# Binding a YgjP-like metallopeptidase domain: replacements in a helical minibinder

An arginine, able to offer a charge, hydrogen bonds and a long aliphatic stem, stands beside a nonpolar patch on the target, a YgjP-like metallopeptidase domain-containing protein.

Target sequence: MDTLRYLTGYPPAVLEQVRALIAQDKLGAVLAQRYPERHTVRTDRQLYDYVKEMKERYMRSSPTLHKAIYDNHLQVVKHALGTHTAISRVHGSRLKASREIRIAAIFRDAPAPFLQMIVAHELAHLKEPEHDKAFYQLCHHMAPDYHQLEFDLRLYLTQLALSPRD

Starting minibinder, 76 residues: QKKKKESYEEVLKKYKRYDRKLEIALKKFKKADDKGDEDEESELEMVDKLLTLMFKSIKLQQELQKLQLEAFIEEQ

Modelled complex:
């Protein structure tokens, strides 16, 4: 099993350093120190309200959002950090006036900045289907430090995958 | 707003510099951990700096890839 699957494509030196941090059992503690903030977005209704408020603040002219839910079957995969690929599979090729956003259930218990980051990611796809310059500019606008959060989220997922005590 | 962006060679020089910084920081962390003479807060500060250096290295790698792609497109 590839313990660094969430970090694929990063510089080899970065992967070596992450292996060293894992061997010393320091990754969890440093992430907890960086991201102490918790959130209270627990239910699908609370998630919908959270997503709608962010959408109204940053994307007033975007397509109508009908639904936002935590999805227990949704997996965070290495090539589509967030739910982009999963949303396509759920809706197929149906691009209608109404949209739904599905957030992997792992984010219910994640630090608050990671929830903000993944919601920004999904909202940006309402306007920008591809991960291009415009997409990331919108993500950064909604979630400051978006790229830093993406790296730290990949580390967080790596740490969670190592913990068998669940 | 500057018209000219950093060249590939300028970014590559930065990338190599940060790669060396990362190597040095890891060696310091491993040395401190082996001796056990640092407290937990100090070790976490070292690890935090290591993560910051990793992130900067990643951004420079992405910039190099972008510059390589732009050069390829310009040749077409």
């Amino acid at each position: 099993m590839d313990t660094l699957r969430y970090l694929t494509g990063y510089p080899p030196a970065v992967l070596e350093q992450v292996r060293a941090l894992i061997a010393q059992d320091k990754l969890g503690a440093v992430l907890a120190q960086r991201y102490p903030e918790r959130h209270t977005v627990r239910t699908d209704r609370q998630l919908y309200d959270y997503v709608k408020e962010m959408k109204e603040r940053y994307m007033r002219s975007s397509p109508t959002l009908h639904k936002a839910i935590y999805d227990n079957h949704l997996q965070v995969v290495k090539h589509a950090l967030g739910t982009h690929t999963a949303i396509s599979r759920v809706h197929g090729s149906r691009l209608k006036a109404s949209r739904e956003i599905r957030i992997a259930a792992i984010f219910r218990d994640a630090p608050a900045p990671f929830l903000q980051m993944i919601v920004a990611h999904e909202l940006a796809h309402l306007k920008e289907p591809e991960h291009d310059k415009a997409f990331y500019q919108l993500c950064h606008h909604m979630a400051p430090d978006y790229h830093q959060l993406e790296f730290d989220l990949r580390l967080y997922l790596t740490q969670l995958a190592l913990s068998p005590r669940d | 707003q500057k018209k000219k962006k950093e060249s590939y060679e300028e970014v590559l020089k930065k990338y190599k510099r940060y790669d060396r910084k990362l190597e040095i920081a890891l060696k310091k962390f491993k040395k401190a951990d082996d001796k056990g003479d640092e407290d937990e807060e100090s070790e976490l500060e070292m690890v935090d700096k290591l993560l910051t250096l990793m992130f900067k290295s990643i951004k420079l790698q992405q910039e190099l890839q972008k510059l390589q792609l732009e050069a390829f497109i310009e040749e077409q």

The arginine is the target's R34, and the patch includes V14, V18, L21, V30, F151 and L155. The binder's second helix lies across this surface, meeting R34 with D48, L51 and T52, while its first helix runs past the target's Q17 and Q24. Every structure here is a model, and every verdict on binding comes from computation rather than measurement.

## L51->I

Binder L51, in the second helix, rests against the target's V30, R34 and L155. Judged against the starting design, L51->I confers diminished predicted binding. Isoleucine keeps those neighbors and adds F151, but binder F29 loses target L21. Branching closer to the backbone may fit this spot less well.

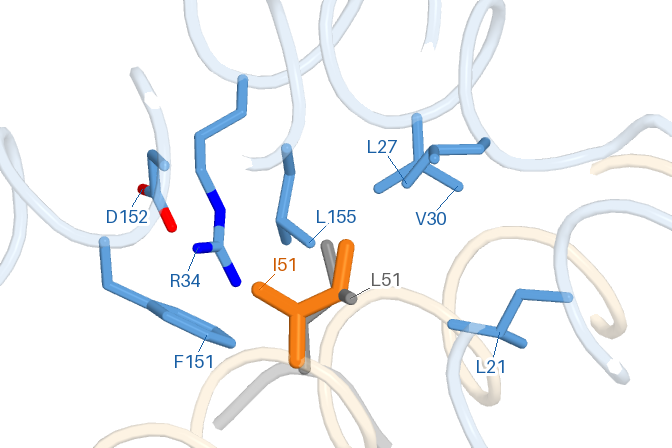
Binder L51->I near target V30, R34, F151 and L155, with the old side chain gray, the new one orange and target residues blue. The close-ups each come from a single predicted structure, whose polar contacts are dashed; only those that persist from model to model count as bonds in the text.

## Q61->M

Farther along that helix, binder Q61 touches the target's loop residue P11. If Q61->M is introduced, binding is expected to weaken greatly. The mutant has no reliably modelled position on the target, and the one original contact does not explain so large an effect.

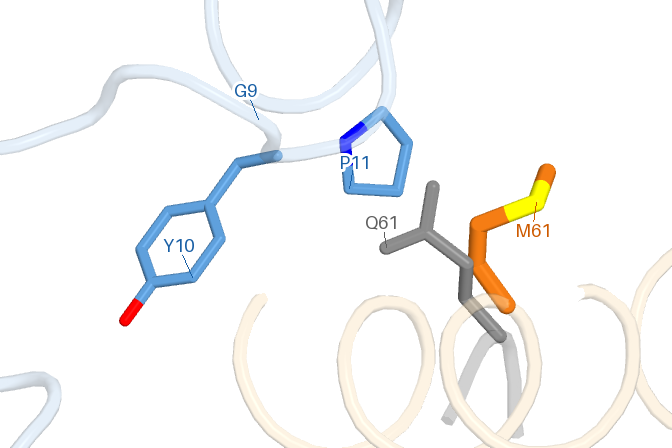
Binder Q61->M beside target G9, Y10 and P11.

## L44->Q

Binder L44, early in the second helix, lies against the target's A29, V30 and Q33. L44->Q is predicted to leave a far poorer binder than the starting design. No dependable complex emerges, perhaps because a polar amide covers the alanine and valine poorly.

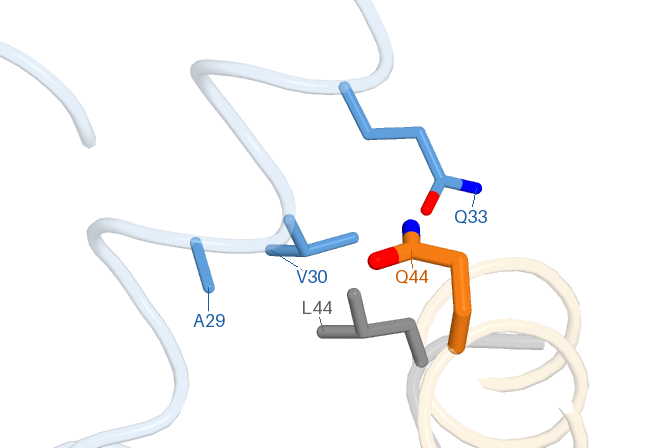
Binder L44->Q, overlaid on the earlier complex, with target A29, V30 and Q33.

## F55->L/E70->Q

Binder F55 meets the target's H147, Q148 and F151, while E70, later in the same helix, has no lasting contact. The pair confers improved predicted binding, and both replacements are carried forward. Leucine keeps H147 and Q148 but releases F151, and Q70 stays clear of the target. The first helix gains contacts with target Q24, K26 and V30, although binder E43 loses its salt bridge. A smaller residue at 55 may let the helices settle differently, but the charge removed at 70 could also matter.

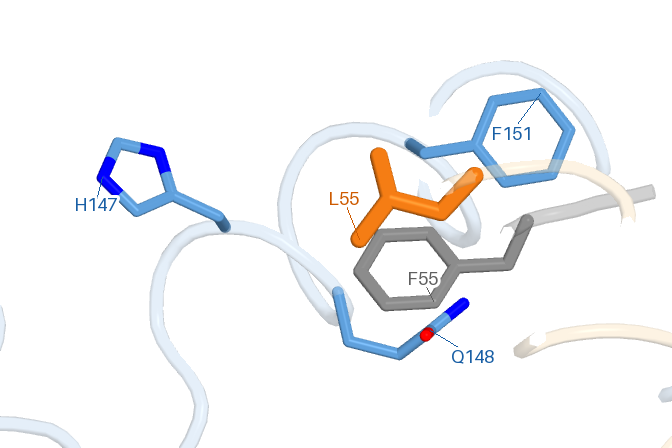
Binder F55->L beside target H147, Q148 and F151.

## L22->F/L26->A/F29->L

In the first helix, binder L22 touches target V14 and Q17, L26 touches Q17 and L21, and F29 touches L21, K26 and V30. With all three replaced, predicted binding stays about the same, and the mutant is set aside. F22 meets target A13 and Q17, A26 retains Q17, and L29 only grazes L21 and Q24. Binder E43 regains its salt bridge to target K26, so gains and losses may cancel.

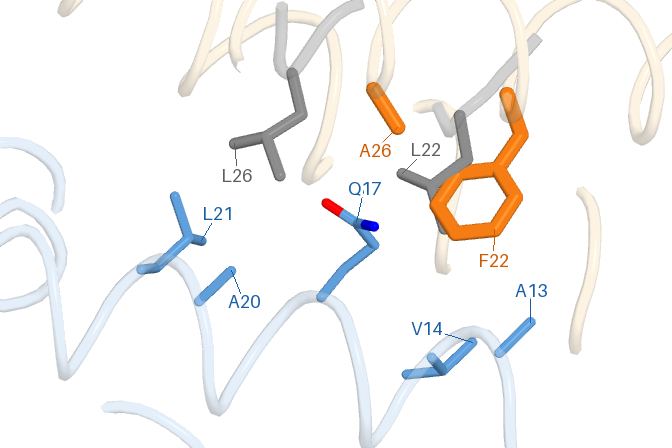
Binder L22->F/L26->A near target A13, V14, Q17 and L21.

## Q61->Y

In the best design so far, binder Q61 hydrogen-bonds to the backbone of target G9 and touches Y10 and P11. Q61->Y is predicted to make a better binder, and it is kept. Tyrosine gives up the hydrogen bond and lies against target P11 and P12. Aromatic rings stack well on proline, which could explain why tyrosine suits this loop where flexible methionine does not.

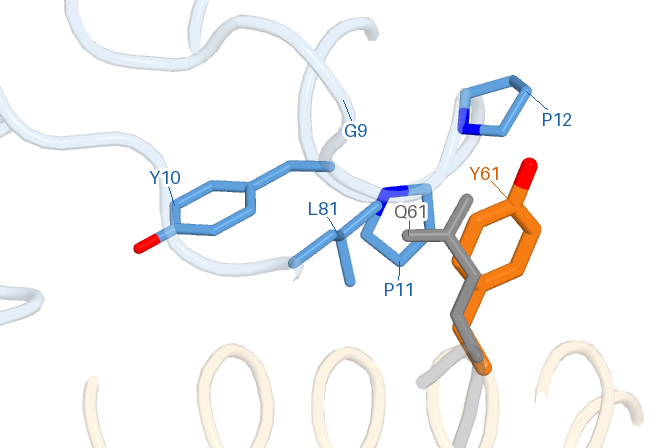
Binder Q61->Y beside target G9, Y10, P11 and P12.

## L22->T/L51->E

Binder L22 touches target Q17, while L51 contacts V30, R34 and D152 and makes a backbone hydrogen bond to Q148. Judged against the best design so far, the pair confers greatly diminished predicted binding. The model cannot place the mutant with confidence. A carboxylate between nonpolar V30 and acidic D152 is a plausible cause, though threonine's share is unknown.

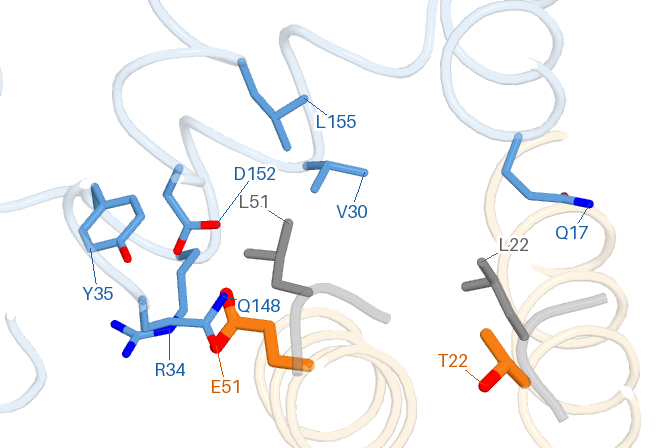
Binder L22->T/L51->E, overlaid on the earlier complex, with target Q17, V30, R34 and D152.

## L22->H/L44->S

Binder L22 lies against target Q17, and L44 now rests on R34. If both replacements are introduced, binding is expected to weaken sharply. The binder's placement becomes uncertain. Serine, like glutamine earlier, removes nonpolar bulk from position 44, but histidine may contribute too.

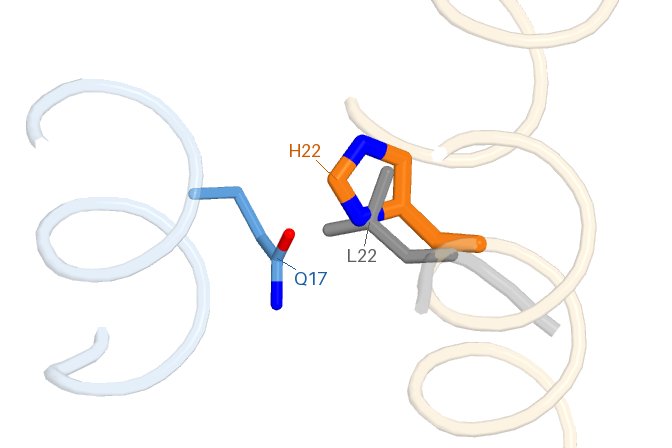
Binder L22->H, overlaid on the earlier complex, with target Q17.

## L26->K

Binder L26, in the first helix, touches the target's Q17 and L21. L26->K is predicted to leave a poorer binder than the best design so far. Lysine keeps Q17 and forms a salt bridge with target E16, but loses L21. Binder E23 also approaches the like-charged E16, and binder F29, K30 and L44 each lose a contact. These costs may outweigh an exposed ion pair.

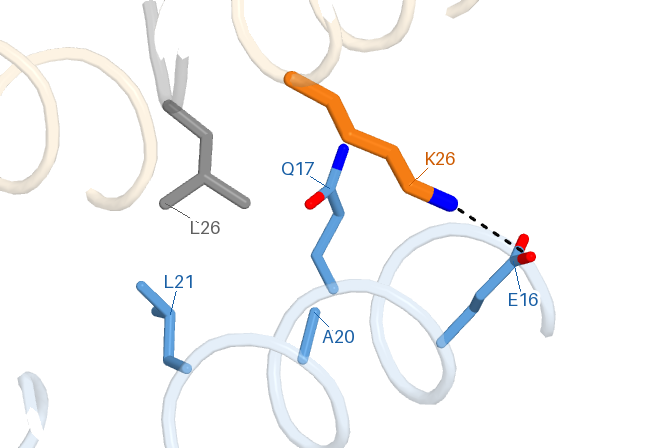
Binder L26->K near target E16, Q17 and L21.

## L44->Y

Binder L44 leans on the target's R34. L44->Y confers essentially no change in predicted binding and is not retained. Tyrosine preserves the contact and adds a hydrogen bond to R34. The position appears to accept a polar group when it comes with a broad nonpolar surface.

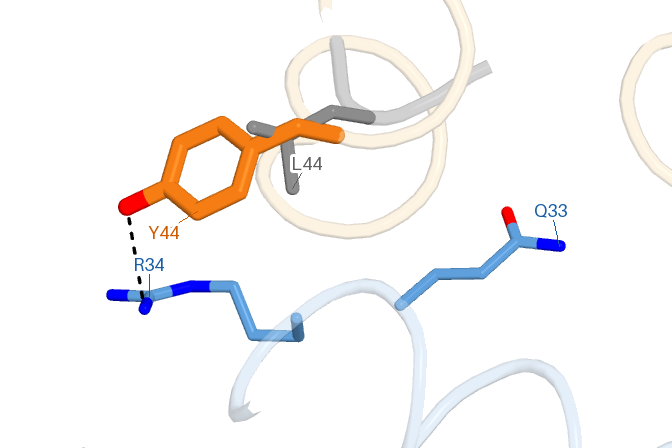
Binder L44->Y beside target Q33 and R34.

## F29->Y/L51->N

Binder F29 touches target V30, and L51 sits among V30, R34, Q148 and D152. If this pair is introduced, predicted binding falls steeply. No trustworthy arrangement is found. Both replacements add polar groups near V30, where shedding water may be costly, and their effects cannot be separated.

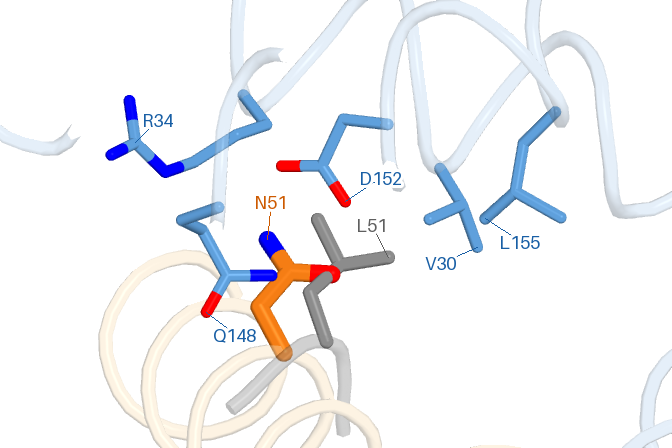
Binder L51->N, overlaid on the earlier complex, with target V30, R34, Q148, D152 and L155.

## F29->L/L51->E

The same two binder residues, which share target V30, now become leucine and glutamate. The mutant is predicted to be a far poorer binder than the best design so far, and its position on the target is unresolved. F29->L appeared earlier in a neutral combination, so suspicion falls mainly on the charge at 51.

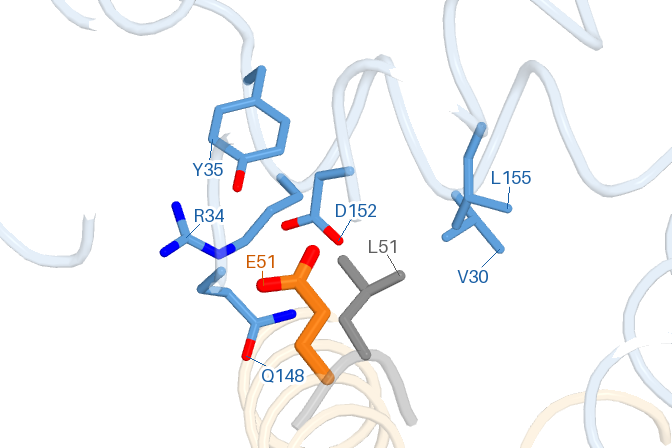
Binder L51->E, overlaid on the earlier complex, with target V30, R34, D152 and L155.

## L26->K/L55->T/S57->V

Binder L26 touches target Q17 and L21. In the second helix, L55 meets H147 and Q148, and S57 only brushes P11 and V14. Together the replacements confer improved predicted binding, and all three are carried forward.

Binder K26 pairs with target E16, keeps Q17 and hydrogen-bonds to the backbone of A13. T55 retains both neighbors and adds a hydrogen bond to Q148, V57 rests on P11, and binder E43 recovers its salt bridge to the target's K26. Since lysine alone was unfavorable, the gain probably depends on one or both of the other replacements.

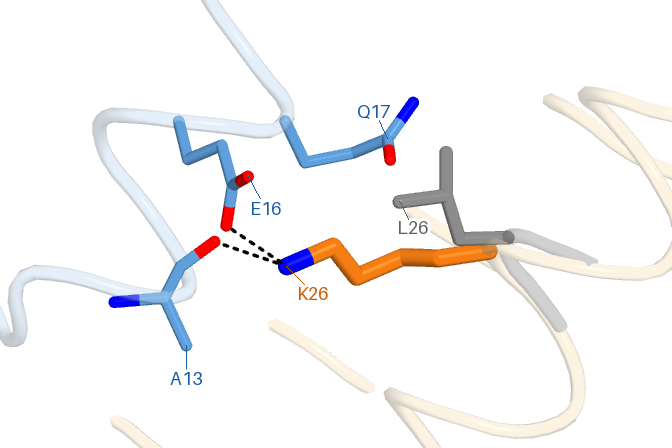
Binder L26->K near target A13, E16 and Q17, with the earlier binder overlaid on the new complex.

## Q62->F

Binder Q62, in the second helix, only skims the target's Y10 and G82. If Q62->F is introduced, binding is expected to stay about the same, so glutamine remains. The ring reaches target Y10 and H84, but these peripheral contacts seem to add little.

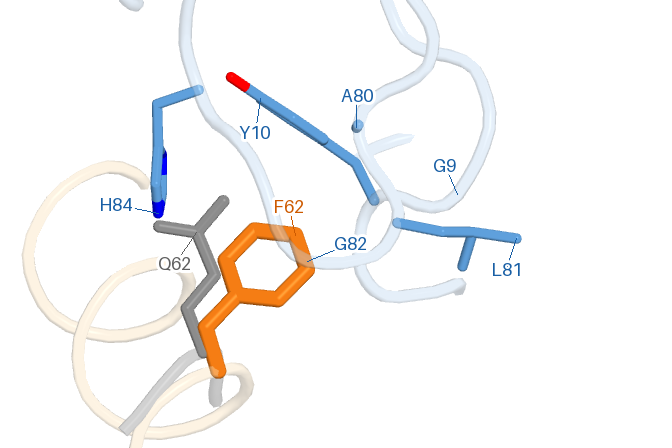
Binder Q62->F near target Y10, G82 and H84.

## V47->E/Q65->N

Binder V47 lies against the target's L21 and V30, whereas Q65, farther down the second helix, makes no persistent contact. The pair is predicted to leave a much poorer binder than the best design so far. E47 keeps both neighbors and touches target K26 without forming a salt bridge, while N65 stays clear. An unpaired charge on nonpolar surface is the likelier cause, although asparagine may also destabilize the helix.

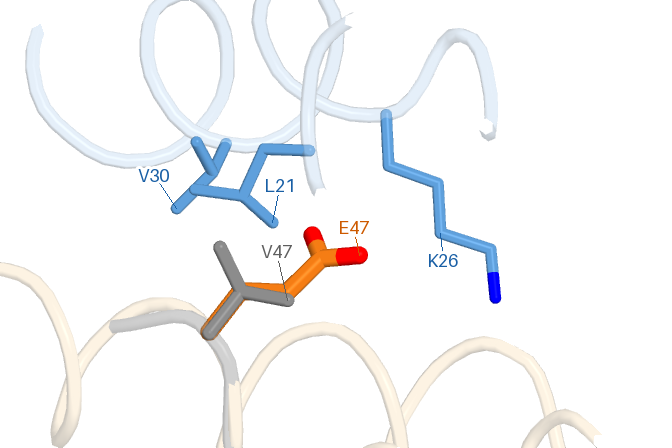
Binder V47->E among target L21, K26 and V30.

## L50->F/T55->Y

In the second helix, binder L50 touches target Q17, and T55 contacts H147 and hydrogen-bonds to Q148. This pair confers greatly diminished predicted binding. The rings add contacts, F50 with target L21 and Y55 with F151, but the Q148 hydrogen bond disappears, as do binder K26's bonds to A13 and E16. The added bulk may push the helices out of position.

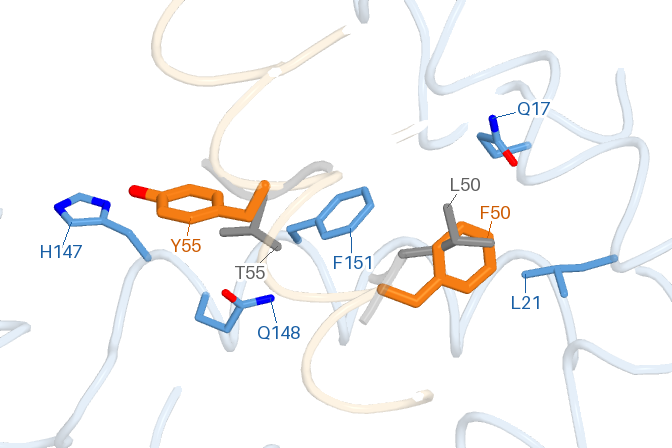
Binder L50->F/T55->Y near target Q17, L21, H147, Q148 and F151.

## L51->V/M54->K

Binder L51 rests on target V30, R34 and L155, and M54, one turn away, lies among V14, Q17, V18 and F151. If both are replaced, binding is expected to weaken severely. The binder adopts a different position, with neither new residue holding a contact. Shortening one side chain and charging the other probably undoes the nonpolar center of the interface.

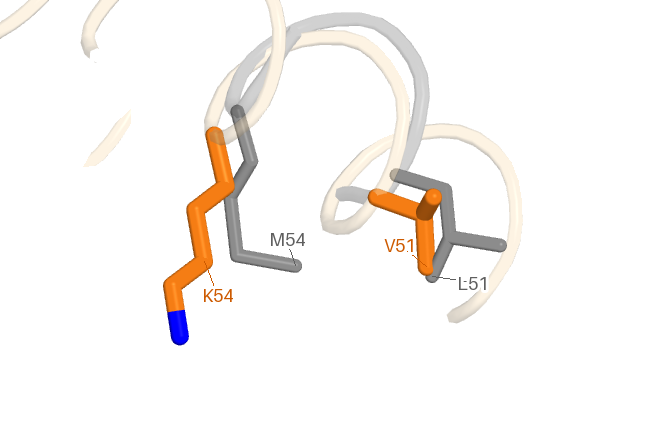
Binder L51->V/M54->K, with the earlier binder overlaid on the new complex.

## D48->S/L51->A/M54->R

Binder D48 forms a salt bridge and a backbone hydrogen bond with target R34, while L51 and M54 cover the adjacent nonpolar patch. The mutant is predicted to be a far poorer binder than the best design so far. It too sits differently, and none of the new residues engages the target consistently. Lost pairing, lost bulk and a new charge could each contribute.

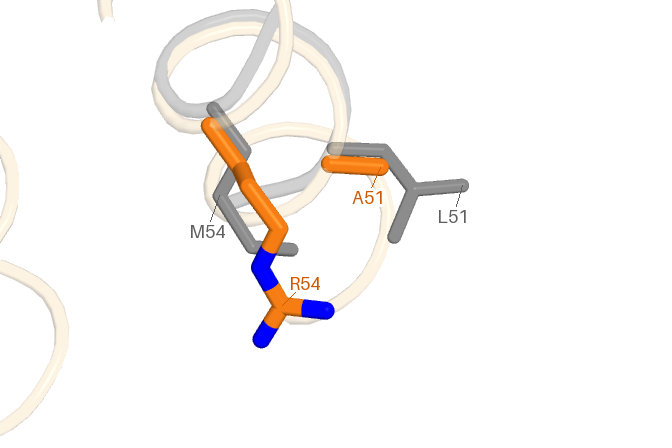
Binder L51->A/M54->R, with the earlier binder overlaid on the new complex.

## The resulting design

The best design overall carries L26->K/F55->T/S57->V/Q61->Y/E70->Q. It has a confidently modelled interface and is predicted to bind far better than the starting design.

Final sequence: QKKKKESYEEVLKKYKRYDRKLEIAKKKFKKADDKGDEDEESELEMVDKLLTLMTKVIKLYQELQKLQLQAFIEEQ

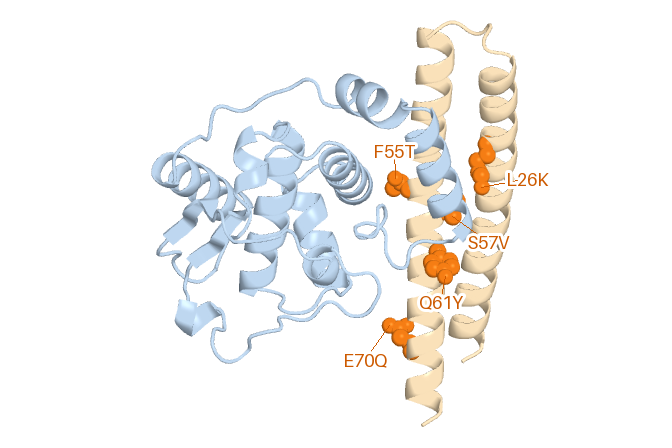
The final complex, with the target pale blue, the binder pale orange and side chains that differ from the start as orange spheres.

## What the target asks of a binder

The predictions favor a nonpolar stripe on the binder's second helix. V47, L51, M54 and I58 cover the target's V14, V18, L21, V30, F151 and L155. Leucine is preferred at 51 even over isoleucine, and position 44 accepts leucine or tyrosine. Binder D48 and T52 supply polar partners for target R34, though neither was tested alone.

Around this stripe, the models favor tyrosine at binder position 61, against target P11. Threonine at 55, bonded to target Q148, valine at 57, on P11, and lysine at 26, paired with E16, are favored as a group.

They disfavor glutamine at binder position 44, methionine at 61 and lysine at 26 on its own. Combinations that put charged or polar residues at 47, 51 or 54, or rings at both 50 and 55, also fare badly. Extra contacts at the rim bring no predicted gain unless, it seems, they suit the fit of the whole interface.